An arginine and a nearby valine, both in one loop, mark the site considered here on DYN3, the cytoplasmic dynein intermediate light chain of Saccharomyces cerevisiae. The binder is a 121-residue nanobody, and numbering runs sequentially along each chain. All structures and outcomes are computed, and none is confirmed by experiment.

Target: MDNCNAWDKLLSQNESTINSTETATITAIIYSPSSKTLHQFINICFPEGSNSILDTTLINYATIGWTNDLKENYSVDVYTLIRNTDDALDLLKPFLQEHSSKVRWLILLDWTLNDQKLWLNELSYAFNKIKQLNDDNEFSVWCLNSGEILNLQRHTTVWQSVHIDFILQTLRSFCYFNDSSLFYICEDHTEEKREEAQRLKYQELLKHFCEDRDMKDHIEMVKRSEILIPKGCDSIGLIKTVDERFEPTEVKEQHFLARYMDFIPTIDKIREDRKTTSGIDLDKLYPLEVFKVNIQEELGKMFAKYRENSRI

Starting nanobody: QVQLQESGGGLVQPGGSLRLSCAASGFTFSSYTMYWVRQAPEKGLEWVSTISGSGGYTWYKDSVKGRFTVSRDNAKNTLYLQMNSLKPEDAAQYYCATRGDSYTGSEYDYRGQGTQVTVSS

Predicted starting complex, target first:
């Protein structure tokens, strides 16, 4: 009688590999706003996964082996999740609760989706939710298609440098306070050798992130479209060098979420595409301060509200 | 119109010092972050240092940290770069730069014509 599940079969295969060659196991979760963004990320940063990731699934799983530049072998368990509903992260709950191990989160943003107004709220929701689902997390935020910054400013009258810098300072502050890395992915498609070199750089960066290796040789904090800030490399003072009128500590406040959304230019297309590019309820704001101060009291208020409505 | 004019470059021996200046006009200097960038022959533009509008926040490329000091005098609309312990690899055309309200397709919306720093034994 064979009662072996898929997990036991995977572990058995890895044990055979370990006996002949040392292999470390990594768990990585890619949280993407769309299937297109996910596939672009895989093609650029993680080509080893290109044959294993399905276009049409909300959740996907694959085991990918790689060998780094130090000749060390890794087995990477990759989950991919497309955020198209409010509760998308709950779909990972069974996998996370069964295995209490370190998870590397690659939270994707995409400059081409015209949803920058939603980014802070989506990140705040995601980080708070992930911390509730799993205890041992390593966070990174990856902003794809950052070359779109040029198009927004050149071809519209509503986007200005102050908006681009405000988004950057907000993302840096958010990542700083949440112990997260922040990486912009920018490709130059006009020159094949440069494009290939950029891809190799991003692929090395991903491996260093997943392997907990030092990433200090990959820092870029000045070039707007090419930002690379590993965890622990930023500071309040460095963030203020962009524009010192920005106050990084305000990013955690409820009032800042509303100001962020108001300051980012309105694009009517974002409102039309809201349900297709974000699973986050725009009428519900998720400030970091709310989750840090007293989650027990907030839950108590919610349950009291439900009990009152149920009494009729 | 925004104008930036660098001065103070020259020839210096390894280990020597230079002080670069950048005169700014045509904008509210004290409101804008300023940059020093450099370009060696046949090389791309390289960031050197950043200073916030008030001068309260500064940042340096690792290879110059501890040797270079950026400062500003907002009363005189002037940016400075004090360069000590100069090395041959510091030889370049040095530019002061800033960013405007609109992104012009360049990493730095405005920069001057530059001043040459030559380091030779």
């Amino acid at each position: 009688m064979d009662n072996c599940n898929a997990w036991d079969k995977l572990l058995s295969q890895n044990e055979s590999t370990i006996n002949s060659t040392e292999t470390a196991t990594i768990t990585a979760i890619i949280y993407s706003p769309s299937s297109k963004t996910l596939h672009q990320f895989i093609n650029i940063c993680f080509p080893e996964g290109s044959n294993s990731i399905l276009d049409t699934t909300l959740i996907n799983y694959a085991t990918i082996g790689w060998t780094n530049d130090l000749k060390e072998n890794y087995s990477v368990d990759v989950y991919t999740l497309i955020r198209n509903t409010d509760d998308a992260l709950d779909l990972l709950k069974p996998f996370l609760q069964e295995h209490s191990s370190k998870v590397r989160w690659l939270i994707l943003l995409d400059w081409t989706l015209n949803d920058q107004k939603l980014w802070l709220n989506e990140l705040s929701y995601a980080f708070n939710k992930i911390k509730q689902l799993n205890d041992d997390n390593e966070f990174s935020v990856w902003c794809l298609n950052s070359g779109e910054i040029l198009n927004l400013q050149r071809h519209t009258t509503v986007w200005q440098s102050v908006h681009i810098d405000f988004i950057l300072q907000t993302l840096r502050s958010f990542c700083y306070f949440n112990d997260s890395s922040l990486f912009y992915i920018c490709e130059d498609h006009t020159e094949e050798k440069r494009e290939e070199a950029q891809r190799l750089k991003y692929q090395e960066l991903l491996k260093h992130f997943c392997e907990d290796r030092d990433m200090k040789d990959h820092i870029e904090m000045v070039k707007r479209s090419e930002i690379l800030i590993p965890k622990g490399c930023d500071s309040i003072g460095l963030i203020k060098t962009v524009d010192e009128r920005f106050e990084p500590t305000e990013v955690k406040e409820q009032h800042f979420l509303a100001r962020y959304m108001d300051f980012i230019p309105t694009i009517d297309k974002i409102r039309e595409d809201r349900k297709t590019t974000s699973g986050i309820d725009l009428d519900k704001l998720y400030p970091l301060e709310v989750f840090k101060v007293n989650i027990q009291e907030e839950l108590g208020k919610m349950f009291a509200k439900y009990r009152e409505n149920s009494r009729i | 119109q925004v104008q930036l004019q660098e001065s103070g470059g020259g020839l210096v021996q390894p280990g020597g010092s230079l002080r670069l200046s950048c005169a700014a006009s045509g904008f509210t200097f004290s409101s804008y972050t300023m940059y020093w960038v450099r370009q060696a022959p046949e090389k791309g533009l390289e960031w050197v240092s950043t200073i916030s509008g008030s001068g309260g926040y500064t940042w340096y490329k690792d290879s110059v940290k501890g040797r270079f000091t950026v400062s500003r005098d907002n009363a005189k609309n002037t940016l400075y770069l004090q360069m000590n312990s100069l090395k041959p690899e510091d030889a370049a055309q040095y530019y002061c730069a800033t960013r405007g309200d609109s992104y012009t397709g360049s990493e730095y919306d405005y920069r001057g014509q530059g001043t040459q720093v030559t380091v030779s034994s």

In the starting model, binder W47, W59 and Y108 lie against target V222, while binder R99, Y103 and E107 surround target R224. Binder S52, G53 and S54 hydrogen-bond to target E244. Each mutant carries swaps in the nanobody and is compared with the parent sequence, the best design up to that point.

R99W with D101Q likely disfavors complex formation, by a large predicted margin. In the parent's CDR3, R99 hydrogen-bonds to the target V222 backbone and rests against R224, and the D101 backbone bonds to target S161. The mutant has no reliable placement, so neither swap can be singled out, and both are dropped.

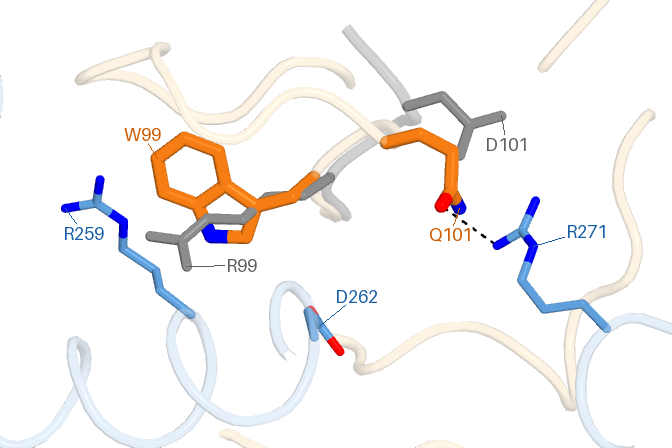
R99W and D101Q near target R259, D262 and R271, with the parent overlaid on the mutant pose (old side chains gray, new ones orange, target residues blue). In every panel, a dashed line is a polar contact in that particular model; the discussion ignores those that don't recur across predictions.

When it comes to W59Y with R99W, predicted binding gets slightly better. In CDR2, Y59 covers target M221, V222 and L238 as the tryptophan did. W99 lies against target V222 and R224, giving up a backbone hydrogen bond but removing a close pair of positive charges. Binder Y35 gains contacts with this loop while E107 loses some. Both swaps enter the parent sequence.

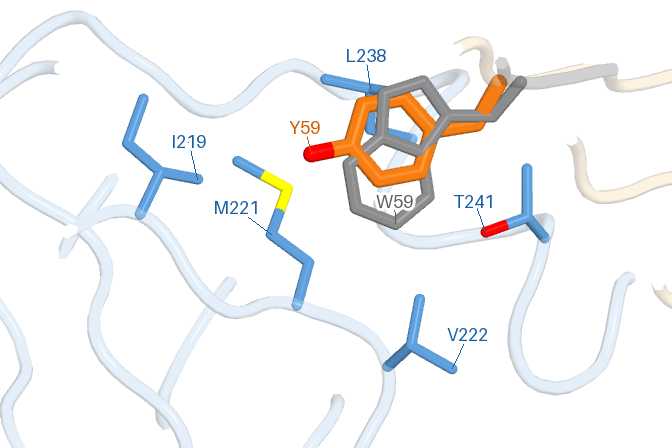
W59Y among target I219, M221, V222, L238 and T241.

With S31H, modelled binding holds steady against the parent sequence. This CDR1 serine has no persistent target contact, and histidine only grazes target R245, suggesting a peripheral position. S31 stays.

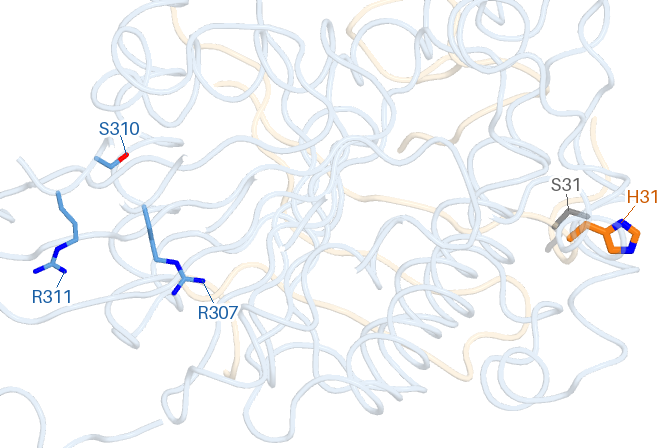
S31H shown with target R307, S310 and R311.

T50E with W99R is predicted to disfavor complex formation strongly. T50 in CDR2 lightly touches target V222 and T241, W99 lies against the target loop, and the mutant cannot be docked with confidence. Because the starting complex accommodates R99, a poorly solvated glutamate beside the target valine is a plausible cause, though it is not tested alone. Neither swap is kept.

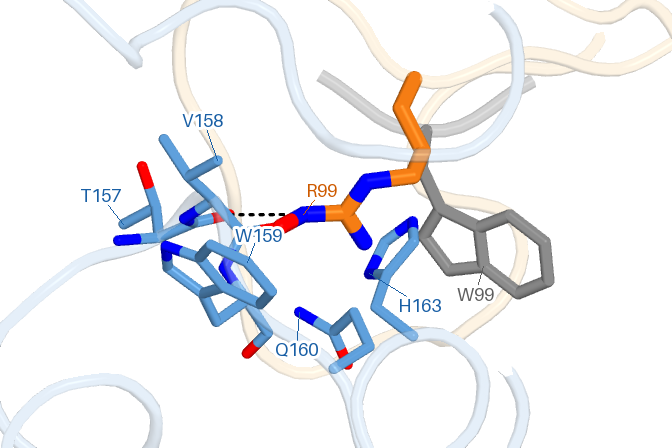
W99R with target T157, V158, W159, Q160 and H163, the parent overlaid on the mutant pose.

As for Y59W, predicted binding gets far worse. The tyrosine's packing on target M221, V222 and L238 gives way to an uncertain pose. W59 fits this patch in the starting design, so the difficulty may lie in having bulky tryptophans at both 59 and 99, as the first mutant also does. Y59 is retained.

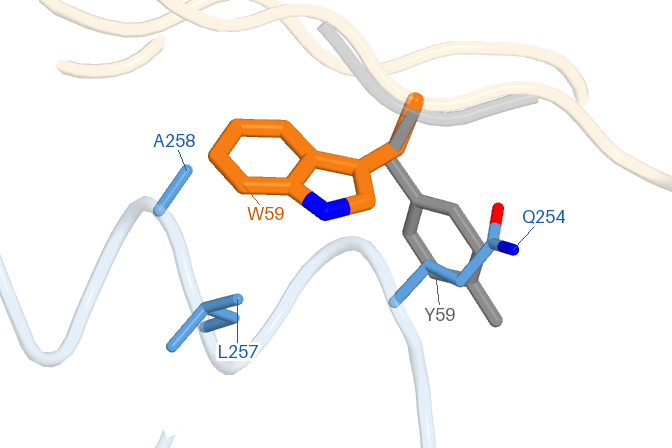
Y59W with target Q254, L257 and A258, the parent overlaid on the mutant pose.

With W99E, modelled binding deteriorates sharply. Glutamate might be expected to pair with target R224, yet no dependable complex emerges. Losing the broad surface that W99 presents to target V222 and R224 may cost more than an opposite charge returns. The parent sequence stands.

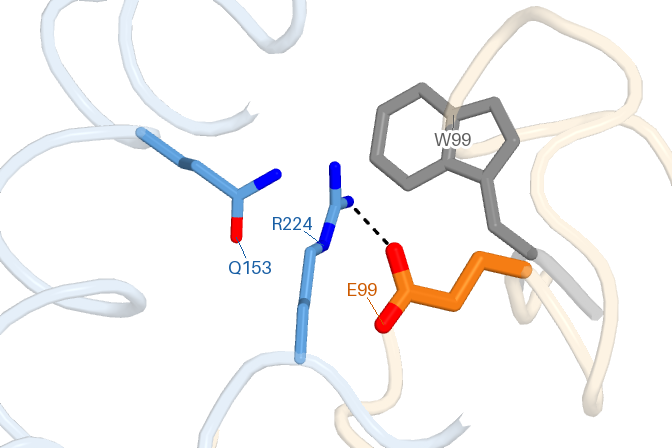
W99E with target Q153 and R224, the parent overlaid on the mutant pose.

W99Y likely favors complex formation, according to the model. The smaller ring still lies against target R224 but no longer against V222, and packing is also lost from binder S102 to target Q153 and from binder Y103 to target D165. These contacts do not explain the gain. Y99 joins Y59 in the parent sequence.

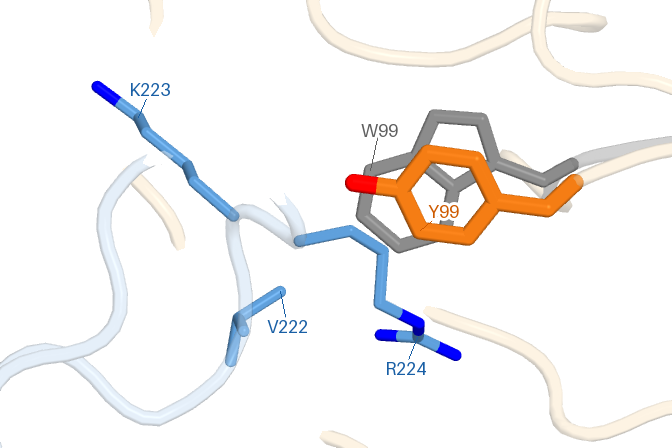
W99Y beside target V222, K223 and R224.

For G53W with Y99R, predicted binding stays about where it was. In CDR2, G53 bonds to target E244 through its backbone, whereas W53 bonds through its side chain and lies against target E244 and R245. R99 recovers its bond to the target V222 backbone, while binder Y35 loses the loop and Y103 gains contacts with target I149, L150 and S161. Gains and losses may cancel, and the mutant is set aside.

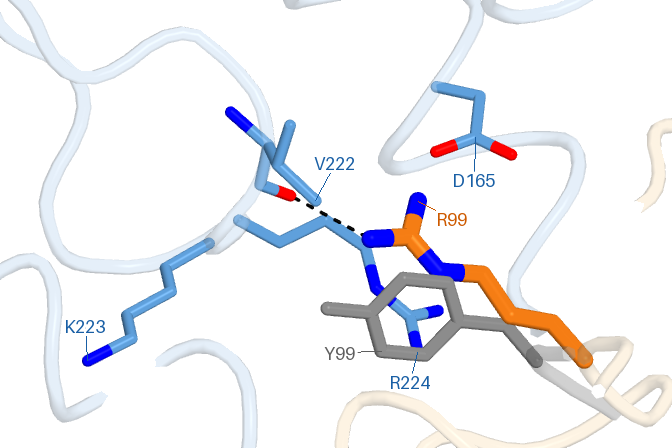
Y99R with target D165, V222, K223 and R224.

With Y99R, S106E and Y108F, all in CDR3, computed binding holds steady. R99 again bonds to the target V222 backbone, neither side chain at 106 has a lasting target contact, and F108 covers target V222 as tyrosine does. Binder E107 gains a bond to the target R224 backbone, while binder D101 loses its bonds to target S161. None of the swaps is carried forward.

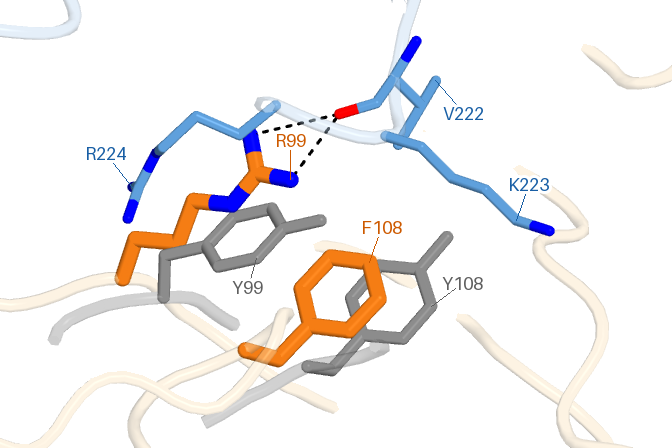
Y99R and Y108F beside target V222, K223 and R224.

Y99R alone likely leaves predicted complex formation essentially unaffected. Both side chains lie against target R224. Arginine adds a hydrogen bond to the target V222 backbone, but brings like charges together, and binder Y35 loses its contacts with V222 and R224. The two residues appear to be comparable ways of meeting this loop, and Y99 remains.

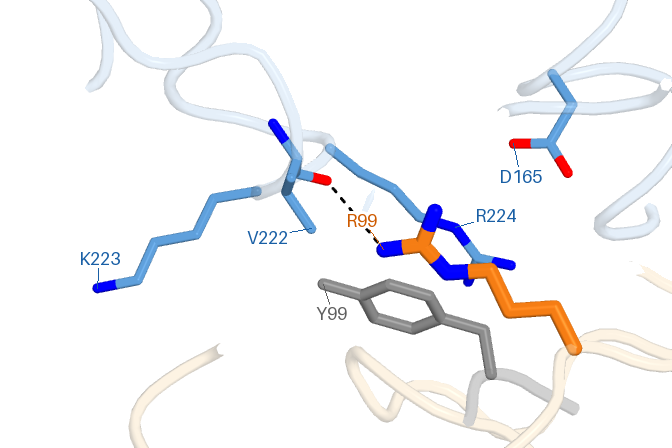
Y99R shown with target D165, V222, K223 and R224.

When it comes to Y99R with S102R and S106D, predicted binding gets better. In CDR3, S102 only brushes target Q153 and S161, whereas R102 lies against Q153 and bonds to S161 through its backbone. Binder Y103 shifts its packing from target Q153 to I149 and also bonds to S161, and binder E107 bonds to the target R224 backbone. R99 makes its familiar contacts, and D106 makes no persistent one. Since Y99R alone is neutral, the gain probably involves R102, D106 or both, with the reach of R102 offering the more direct explanation. All three swaps enter the parent sequence.

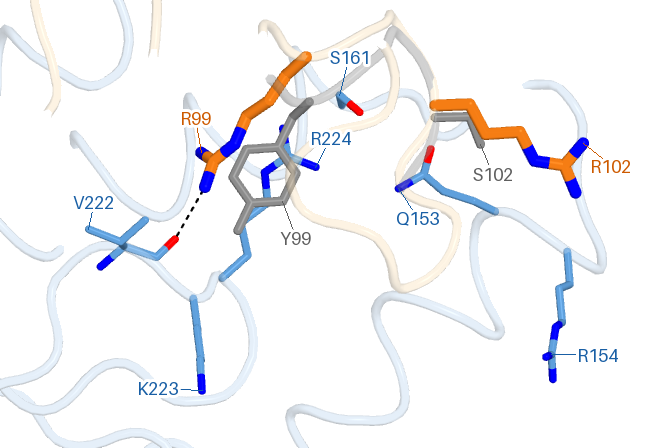
S102R and Y99R with target Q153, R154, S161, V222, K223 and R224.

With G53S, D62E and Y108F, modelled binding holds level with the parent sequence. S53 adds a side-chain hydrogen bond to target E244, framework position 62 stays without a stable contact, and F108 sits more fully on target V222. Binder R102, however, loses target Q153 and S161, which may offset these additions. The swaps are not adopted.

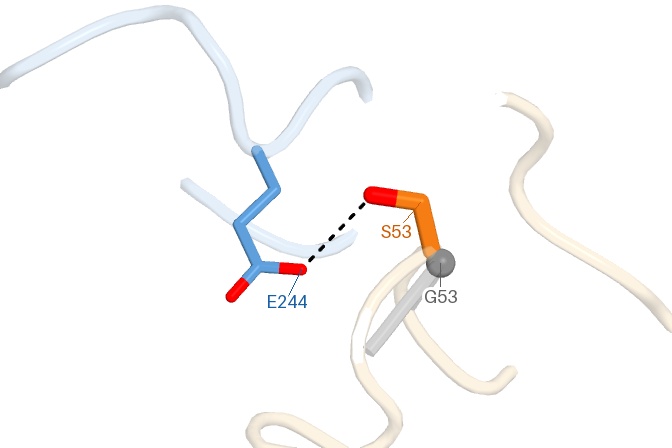
G53S beside target E244.

R102S with Y108L likely disfavors complex formation in the model. The short serine only skims target Q153, Q160 and S161, and leucine loses the tyrosine's faint contact with target V222. The salt bridge from binder E107 to target R224 also disappears. Either swap could contribute, and both are rejected.

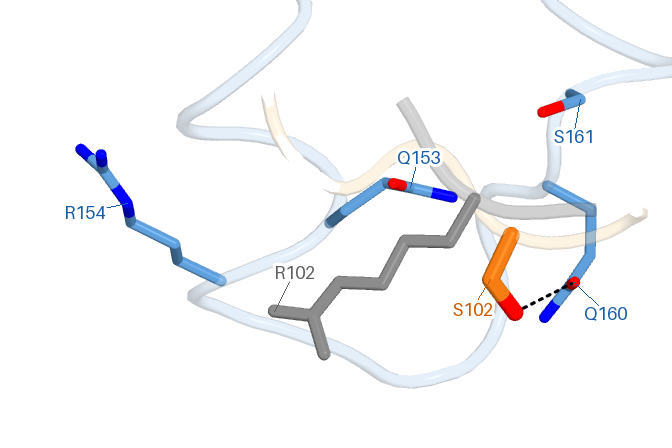
R102S with target Q153, R154, Q160 and S161.

As for Y35W with R102S and D106S, predicted binding gets worse. In CDR1, W35 remains marginal, brushing target V242 as well as V222. S106 gains a backbone bond to target R224, and binder R99 a salt bridge to target D165. However, S102 has no lasting contact, and binder D101 and Y103 lose backbone bonds to target S161. The decline is consistent with a role for R102, although no mutant isolates it. The parent sequence is kept.

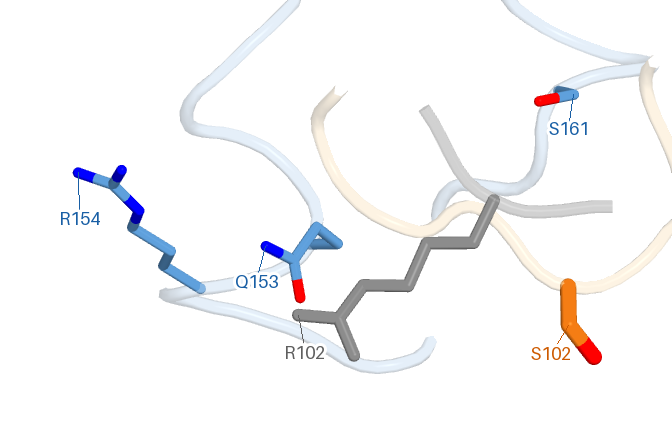
R102S with target Q153, R154 and S161.

The best design overall differs from the start by W59Y, S102R and S106D, with position 99 back at arginine. Its interface is modelled confidently, and its predicted binding is far better than that of the starting nanobody.

Final nanobody: QVQLQESGGGLVQPGGSLRLSCAASGFTFSSYTMYWVRQAPEKGLEWVSTISGSGGYTYYKDSVKGRFTVSRDNAKNTLYLQMNSLKPEDAAQYYCATRGDRYTGDEYDYRGQGTQVTVSS

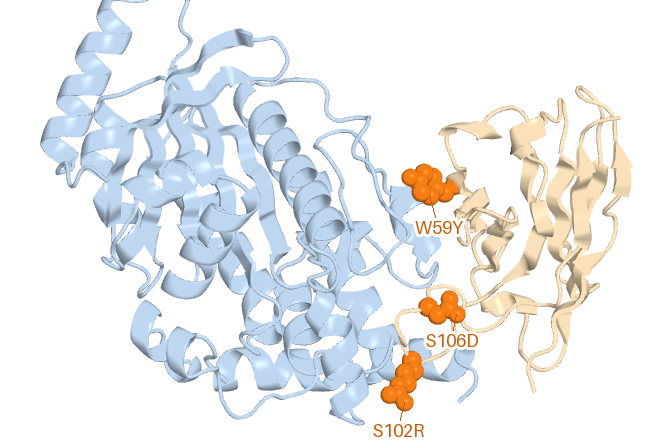
The final complex, with the target pale blue, the nanobody pale orange and side chains that differ from the start as orange spheres.

The predictions favor a binder that covers the target's hydrophobic M221, V222 and L238 with aromatic side chains, here W47 and Y59. The small residues at binder 52 to 54 supply hydrogen bonds to target E244, supported by binder Y57 against the adjacent helix and T33 bonding to its backbone. Target R224 is best met by tyrosine or arginine at binder 99, alongside the ring of Y103 and the carboxylate of E107. In CDR3, the predictions also favor R102 together with D106, an arrangement that reaches target Q153 and presents backbone hydrogen bonds to target S161.

The choices to avoid, on the same computed evidence, are glutamate at binder 99, tryptophan at both 59 and 99, and probably glutamate at 50 or a return to serine at 102. Mutants with swaps at 31, 53 or 62, or with phenylalanine at 108, show no predicted advantage.